The target is electron transfer flavoprotein subunit alpha from Mycobacteriales, possibly a single domain of it.

Target sequence: MAEVLVLVEQDAEGALKKVTSELITAARALGSPSAVVVGAPGSADGIIDGLKEAGAEKIYVAESDDAGSYLISPQVDVLSAIAEQASPAGILVAATADGKEIAGRLGVRLGSGVLADVIDVKDGAVGIHSIFGGAFTVDAVAKGDTPVFSVRPGGVEAARRPAPASASTSRSRPRPRVR

Starting minibinder sequence: MSLLDDLDDGRRAVIITDLDDGPEIGVKPAPVDERQLVRVAIEVARIQGYSPNALVEVVQDPDLGRRVAREVRRALR

Here is the predicted structure of the unmutated complex.
Amino acid sequence: MAEVLVLVEQDAEGALKKVTSELITAARALGSPSAVVVGAPGSADGIIDGLKEAGAEKIYVAESDDAGSYLISPQVDVLSAIAEQASPAGILVAATADGKEIAGRLGVRLGSGVLADVIDVKDGAVGIHSIFGGAFTVDAVAKGDTPVFSVRPGGVEAARRPAPASASTSRSRPRPRVR
Amino acid sequence: MSLLDDLDDGRRAVIITDLDDGPEIGVKPAPVDERQLVRVAIEVARIQGYSPNALVEVVQDPDLGRRVAREVRRALR
């Protein structure tokens, strides 16, 4: 089963935001959820069990001083590097201001379609939008080998589904940008 | 199989794209008239960030698609 990368969201105290569980739940429609932690050294400490409980089947950890000091560029670099190696079926980020920017840059970096502000995803690289207070549902098919979705926080009901096999932890350092 | 294959009962598909190969879009329930279709198309284009020149196609009614595209373009300026 192909991996689906999920960018982990943490609050200022380092705790998992609820949207992280929602992203992991949504990712199952496309493949095997792999959580990606990007941040300052120690960012993954204390959240590994929570990620496994949310259903992450693999956990990538990319910690560095730069990742703790800069917005957006470390996330784009790490996610694109993992995508080049793992060939995931998709990448999910939260549809925050930063997450939308990350998704857009990833779409350019990877040459793949981006669907913004979806409330859910489903098989076939489909993103779902709800508009006019739910009066209409819009299904959109993302194009490209590695479609990128920004997912509206609170749109997906999270499910706690520990993986049948133990989630594994892999560490990756952000790569310097080539200019 | 495209999203269009999942539509039945005469529901309309609206394709809004900056490029010929952009995403396929299905709307449920089908908009009941042209005004409602225009409202839906504008909202989708805004969510996705499509340009005002996005192609709009309505299955089995290309003249309607062109009229909707004109209104989307007007709204996105």

All structures and changes in binding described here are computed predictions, not laboratory measurements.

Can a mutant carrying I25T and I47A out-bind the starting design? The binder's I25, on its second strand, rests against target A140, while I47, on its first helix, only grazes target A116, D117, H129 and I131.

No, it is predicted to fall short, so the start remains the working design. The mutant cannot be placed reliably on the target. Both mutations remove hydrophobic surface, which may explain the loss, but their effects cannot be separated.

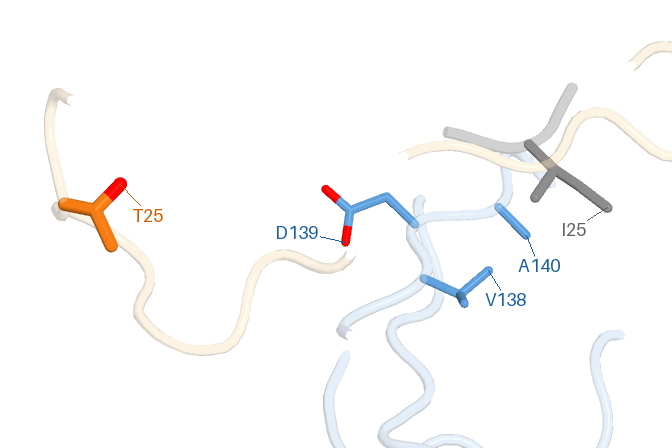
I25T overlaid on the earlier pose near target V138, D139 and A140, with the old side chain gray, the new one orange and target residues blue. Here and below, any dashes link polar atoms that lie close in one sampled model; the text counts only contacts that most of the models share.

Would you keep or drop V44S with I47Y? Both sit on the binder's first helix, where V44 lies against target V138 and I47 skims the neighboring patch.

Drop it; predicted binding suffers, and no dependable pose emerges. Serine may give up a useful nonpolar contact, or tyrosine may be too bulky for its site.

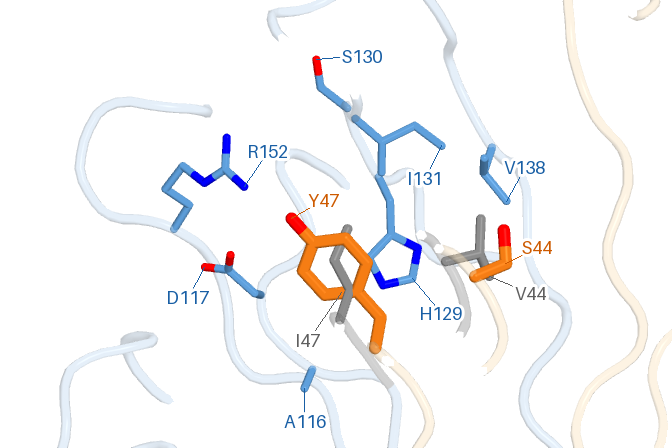
V44S and I47Y among target residues including A116, H129, I131 and V138.

Is V44R, which replaces that same valine beside target V138, harmful or helpful on its own?

Harmful, according to the prediction. The binding geometry is uncertain, but a charged side chain probably suits this largely nonpolar patch poorly, since burying a charge means stripping away its water.

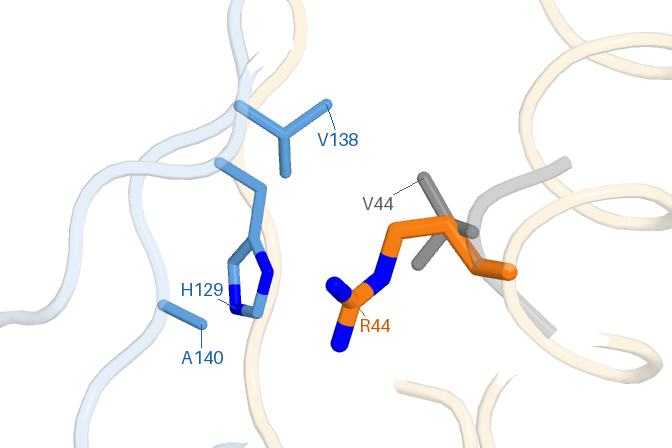
V44R with target H129, V138 and A140.

Which binds more strongly, the D21E mutant or the working design? D21 sits in a binder loop, just within reach of target K143.

Neither; they look equivalent in the prediction, and D21 stays. Glutamate also only brushes K143, so the extra length seems to add nothing while the negative charge is preserved.

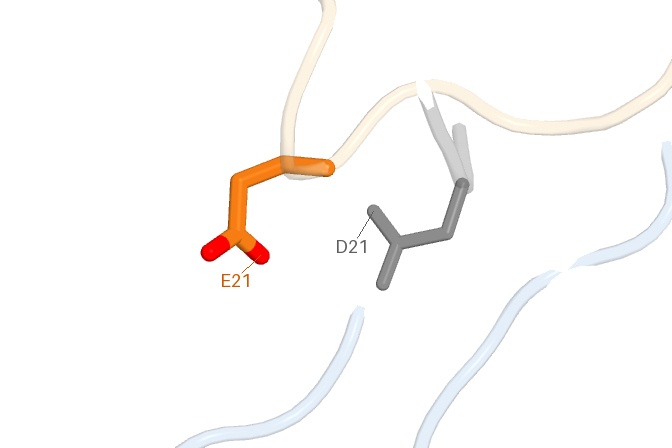
D21E with the old binder overlaid on the new pose and no target residue near enough to draw.

Can D21L, at the same loop position near target K143, out-bind the working design?

No, its modelled binding is weaker and its placement unclear. Since glutamate is tolerated and leucine is not, the loop may need a polar or negative residue, perhaps for a loose attraction to the target's lysine.

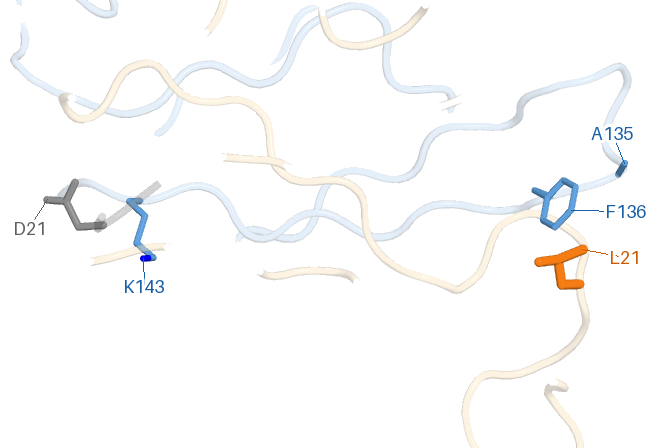
D21L overlaid on the earlier pose, with target A135, F136 and K143.

Would you keep or drop I25R with E43N? The binder's I25 contacts target A140, and E43, on the first helix, lies along target I131 and F132.

Drop it; binding is expected to suffer. There is no trustworthy structure to inspect, but arginine brings charge to a nonpolar contact, and asparagine is shorter than glutamate and less suited to a helix. Either could be responsible.

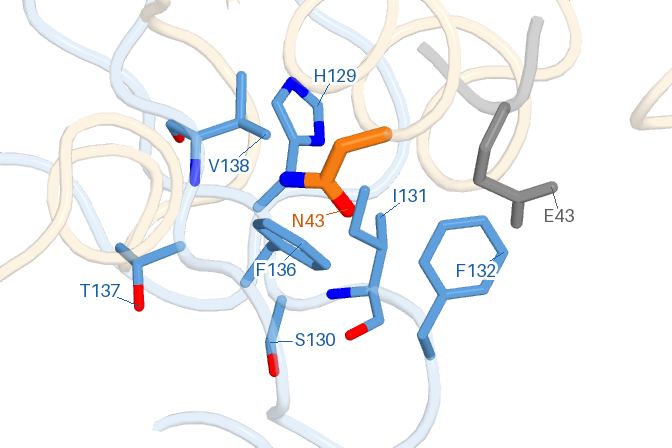
E43N overlaid on the earlier pose, with target residues including I131, F132 and F136.

Is D21L combined with E43Q harmful or helpful? This pair neutralizes the binder's acids near target K143 and against target I131 and F132.

Harmful, the prediction suggests, with no settled pose. D21L is already unfavorable alone, so this says little about glutamine at position 43.

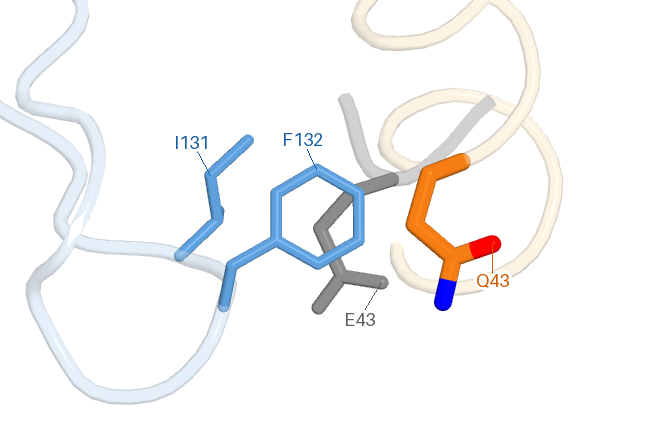
E43Q beside target I131 and F132.

How does L3F with E24Q rank against the working design? The binder's L3, in a loop, leans on target D139, A140 and V141, while its strand residue E24 forms a backbone-to-backbone hydrogen bond with V141.

They look equivalent in predicted binding, and neither mutation is carried forward. The mutant's position on the target is uncertain, so contacts cannot explain the tie.

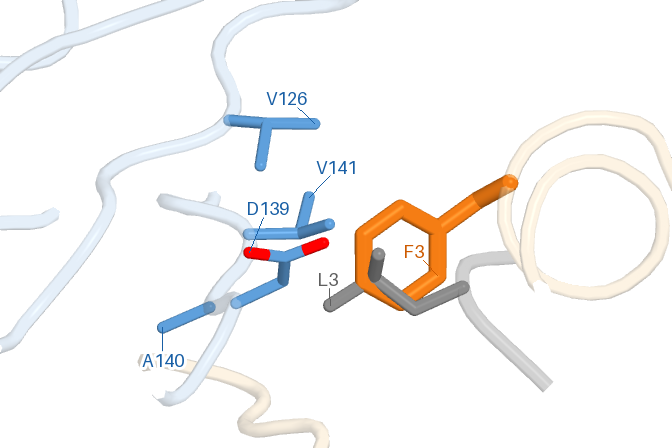
L3F with target V126, D139, A140 and V141.

Can E24K, which reverses the charge of the binder residue paired with target V141, out-bind the working design?

No, the prediction is a tie, and E24 stays. No reliable pose is available, but the tolerance makes sense if this position works mainly through its backbone, which lysine can supply just as well.

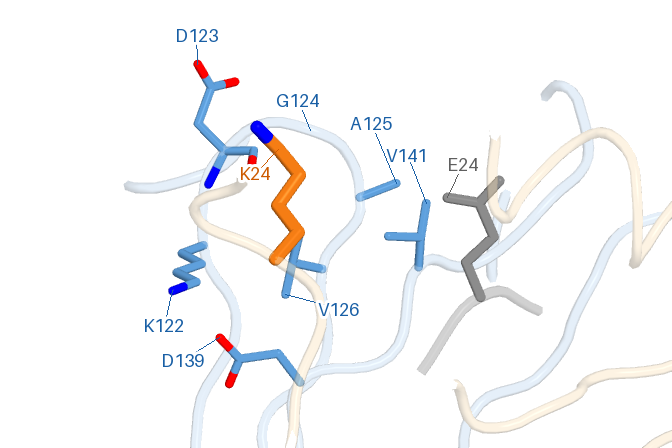
E24K overlaid on the earlier pose, with target residues including K122, D123, D139 and V141.

Would you keep or drop P23F with V40T? P23, on the binder's second strand, hardly reaches target L115 and V141, while V40, on the first helix, sits against target I131 and F136.

Either way; computed binding hardly shifts, and the working design is unchanged. F23 now meets target L115 and A142, T40 retains valine's partners and adds target F132, and the binder's L3 gains target V126. The added contacts bring no clear benefit, possibly because threonine's hydroxyl carries an offsetting cost among nonpolar neighbors.

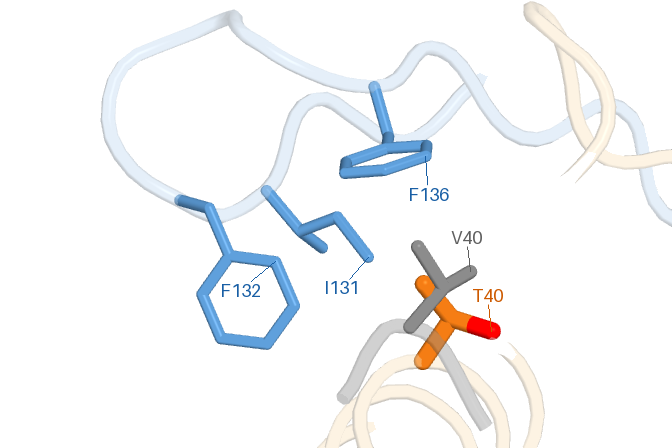
V40T with target I131, F132 and F136.

Is E24A together with I25E harmful or helpful? On the binder's strand, E24 pairs with the backbone of target V141 and I25 covers target A140.

Apparently harmful to predicted binding, and the mutant finds no convincing placement. Because position 24 has tolerated other side chains, suspicion falls on the charge introduced at position 25.

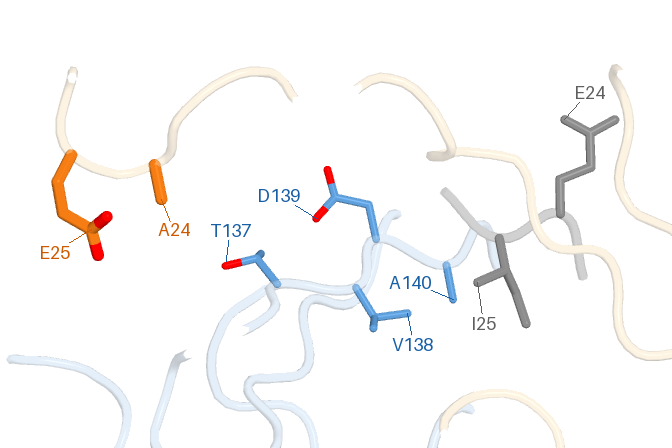
E24A and I25E overlaid on the earlier pose, with target T137, V138, D139 and A140.

Which binds more strongly, the working design or a mutant with only I25E, replacing the isoleucine against target A140?

The working design is predicted to bind more strongly, so I25E is unfavorable even without E24A. The pose is again unresolved. Every mutant with threonine, arginine or glutamate here fares worse, which suggests that position 25 needs a hydrophobic side chain.

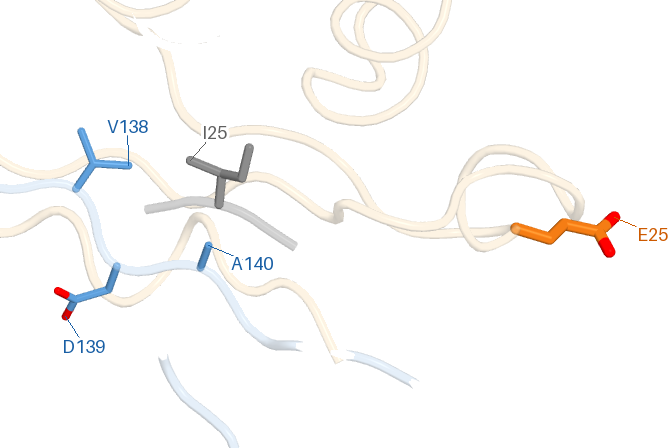
I25E overlaid on the earlier pose, with target V138, D139 and A140.

Can P23Y with K28E out-bind the working design? The binder's P23 makes only glancing contact with target L115 and V141. Farther along the strand, K28 pairs with the backbone of target T137 and holds its positive charge close to target K122.

Yes, it is predicted to, and this mutant becomes the working design. Y23 hydrogen-bonds to the backbone of target V114 and settles against target L115 and A142. E28 keeps the backbone bond to T137 without placing a like charge near K122. Relief of that repulsion and the tyrosine's new contacts are both plausible causes, and neither is tested alone.

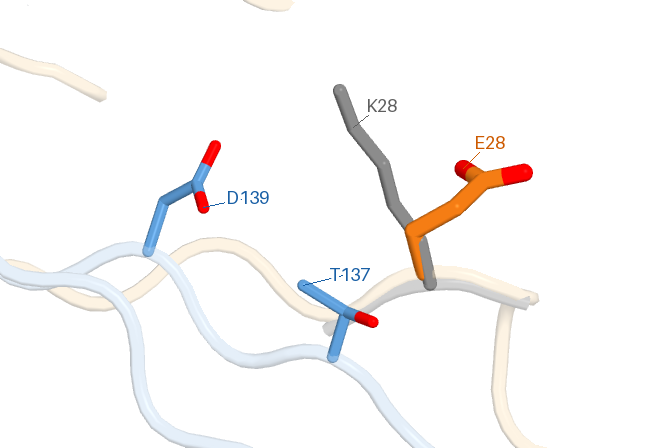
K28E with target T137 and D139.

Would you keep or drop E28V? It replaces the binder's new glutamate, whose backbone pairs with target T137.

Keep it; predicted binding improves, making this the working design. The binder shifts on the target, and V28 rests against target V138. The binder's I47 gains target A116, while Y23 loses its hold on target V114, L115 and A142. Valine favors strands and suits a nonpolar neighbor, which may explain the gain, although the movement spreads its effects well beyond one site.

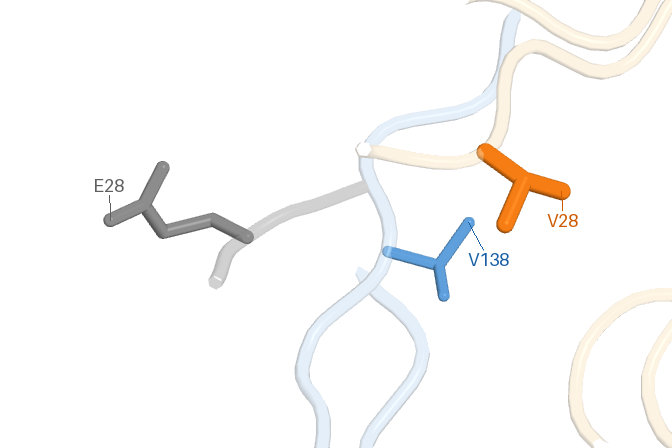
E28V beside target V138, with the old binder overlaid on the new pose.

Is V32M with V44M harmful or helpful? V32, in a binder loop, has no consistent contact with the target, and the helix residue V44 touches target V138.

Very helpful, by the prediction, and both methionines join the working design. M32 reaches target F136, and M44 lies against target H129. Elsewhere, the binder's L4 gains target V141, and Y23 gains target G107 and V108. Methionine is long and flexible like the arginine tried at position 44, but uncharged, so it may fill space without the cost of burying a charge. How the large gain divides between the mutations is unknown.

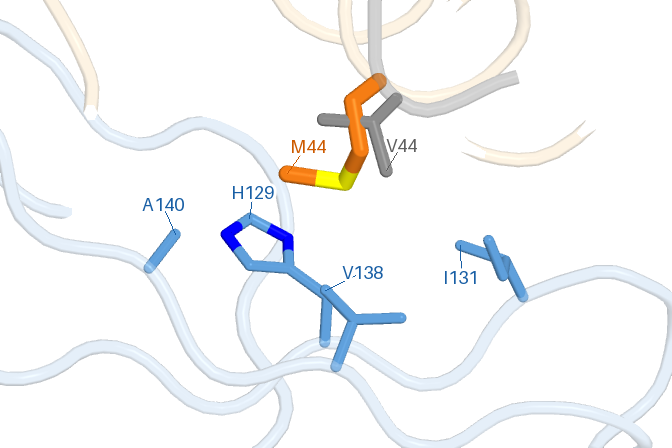
V44M with target H129, I131, V138 and A140.

How does G26V with V28R rank against the working design? By now the binder's strand has slid along the target's: G26 pairs with the backbone of target V141 rather than D139, and V28 with that of target D139.

The working design is predicted to bind far more strongly, and it stays. In the mutant, the strand returns to its original pairing, V26 with target D139 and R28 with target T137. R28 also touches D139 and forms a salt bridge with it, but brings positive charge back near target K122. The binder's M44 gains target I131 and V138, while L4, Y23 and P29 lose target V141, V108 and V138, respectively. Added bulk at position 26, repulsion at position 28 or both may displace the strand, and the salt bridge does not appear to compensate.

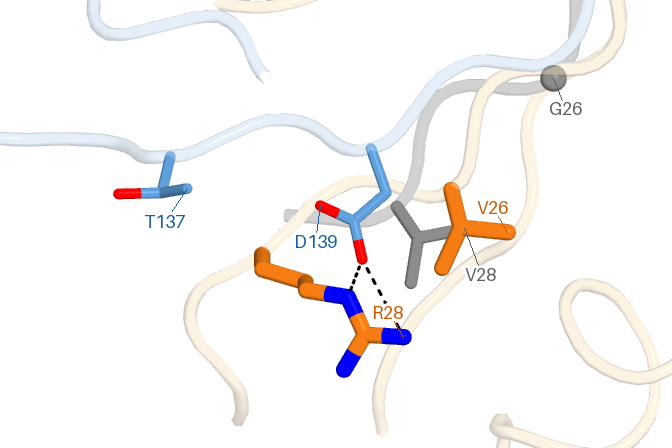
G26V and V28R with target T137 and D139, the old binder overlaid on the new pose.

The best design overall carries P23Y, K28V, V32M and V44M, and is predicted to bind far better than the start, with a confidently modelled interface.

Final sequence: MSLLDDLDDGRRAVIITDLDDGYEIGVVPAPMDERQLVRVAIEMARIQGYSPNALVEVVQDPDLGRRVAREVRRALR

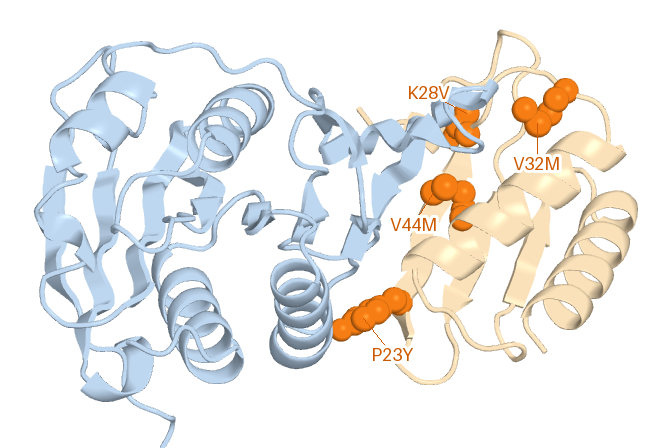
The whole final complex, with the target pale blue, the binder pale orange and side chains that differ from the start as orange spheres.

The predictions favor a binder that pairs a strand with the target's, joining the backbones of binder E24, G26 and V28 to target K143, V141 and D139. Position 24 appears tolerant, at least in the starting design. Position 25 favors a hydrophobic side chain, which ends up against target L115 and A142, and valine does best of the residues tried at 28. Tyrosine at 23 offers a ring for packing and hydrogen bonds to the backbone of target G107 and V108. Alongside, the binder's L3 and L4 cover target V141, and its R11 forms a salt bridge with target D139.

The first helix and the loop before it carry the rest. The binder's M32, Q36, R39, V40 and E43 spread over target I131, F132 and F136, its P29 and M44 meet target V138 and H129, and its I47 and Q48 engage the target's V114 to A116 stretch. Long, uncharged side chains at 32 and 44 are favored as a pair. The predictions argue against glutamate at 25, arginine at 44, leucine in place of the acid at 21, and the combination of added bulk at 26 with positive charge at 28.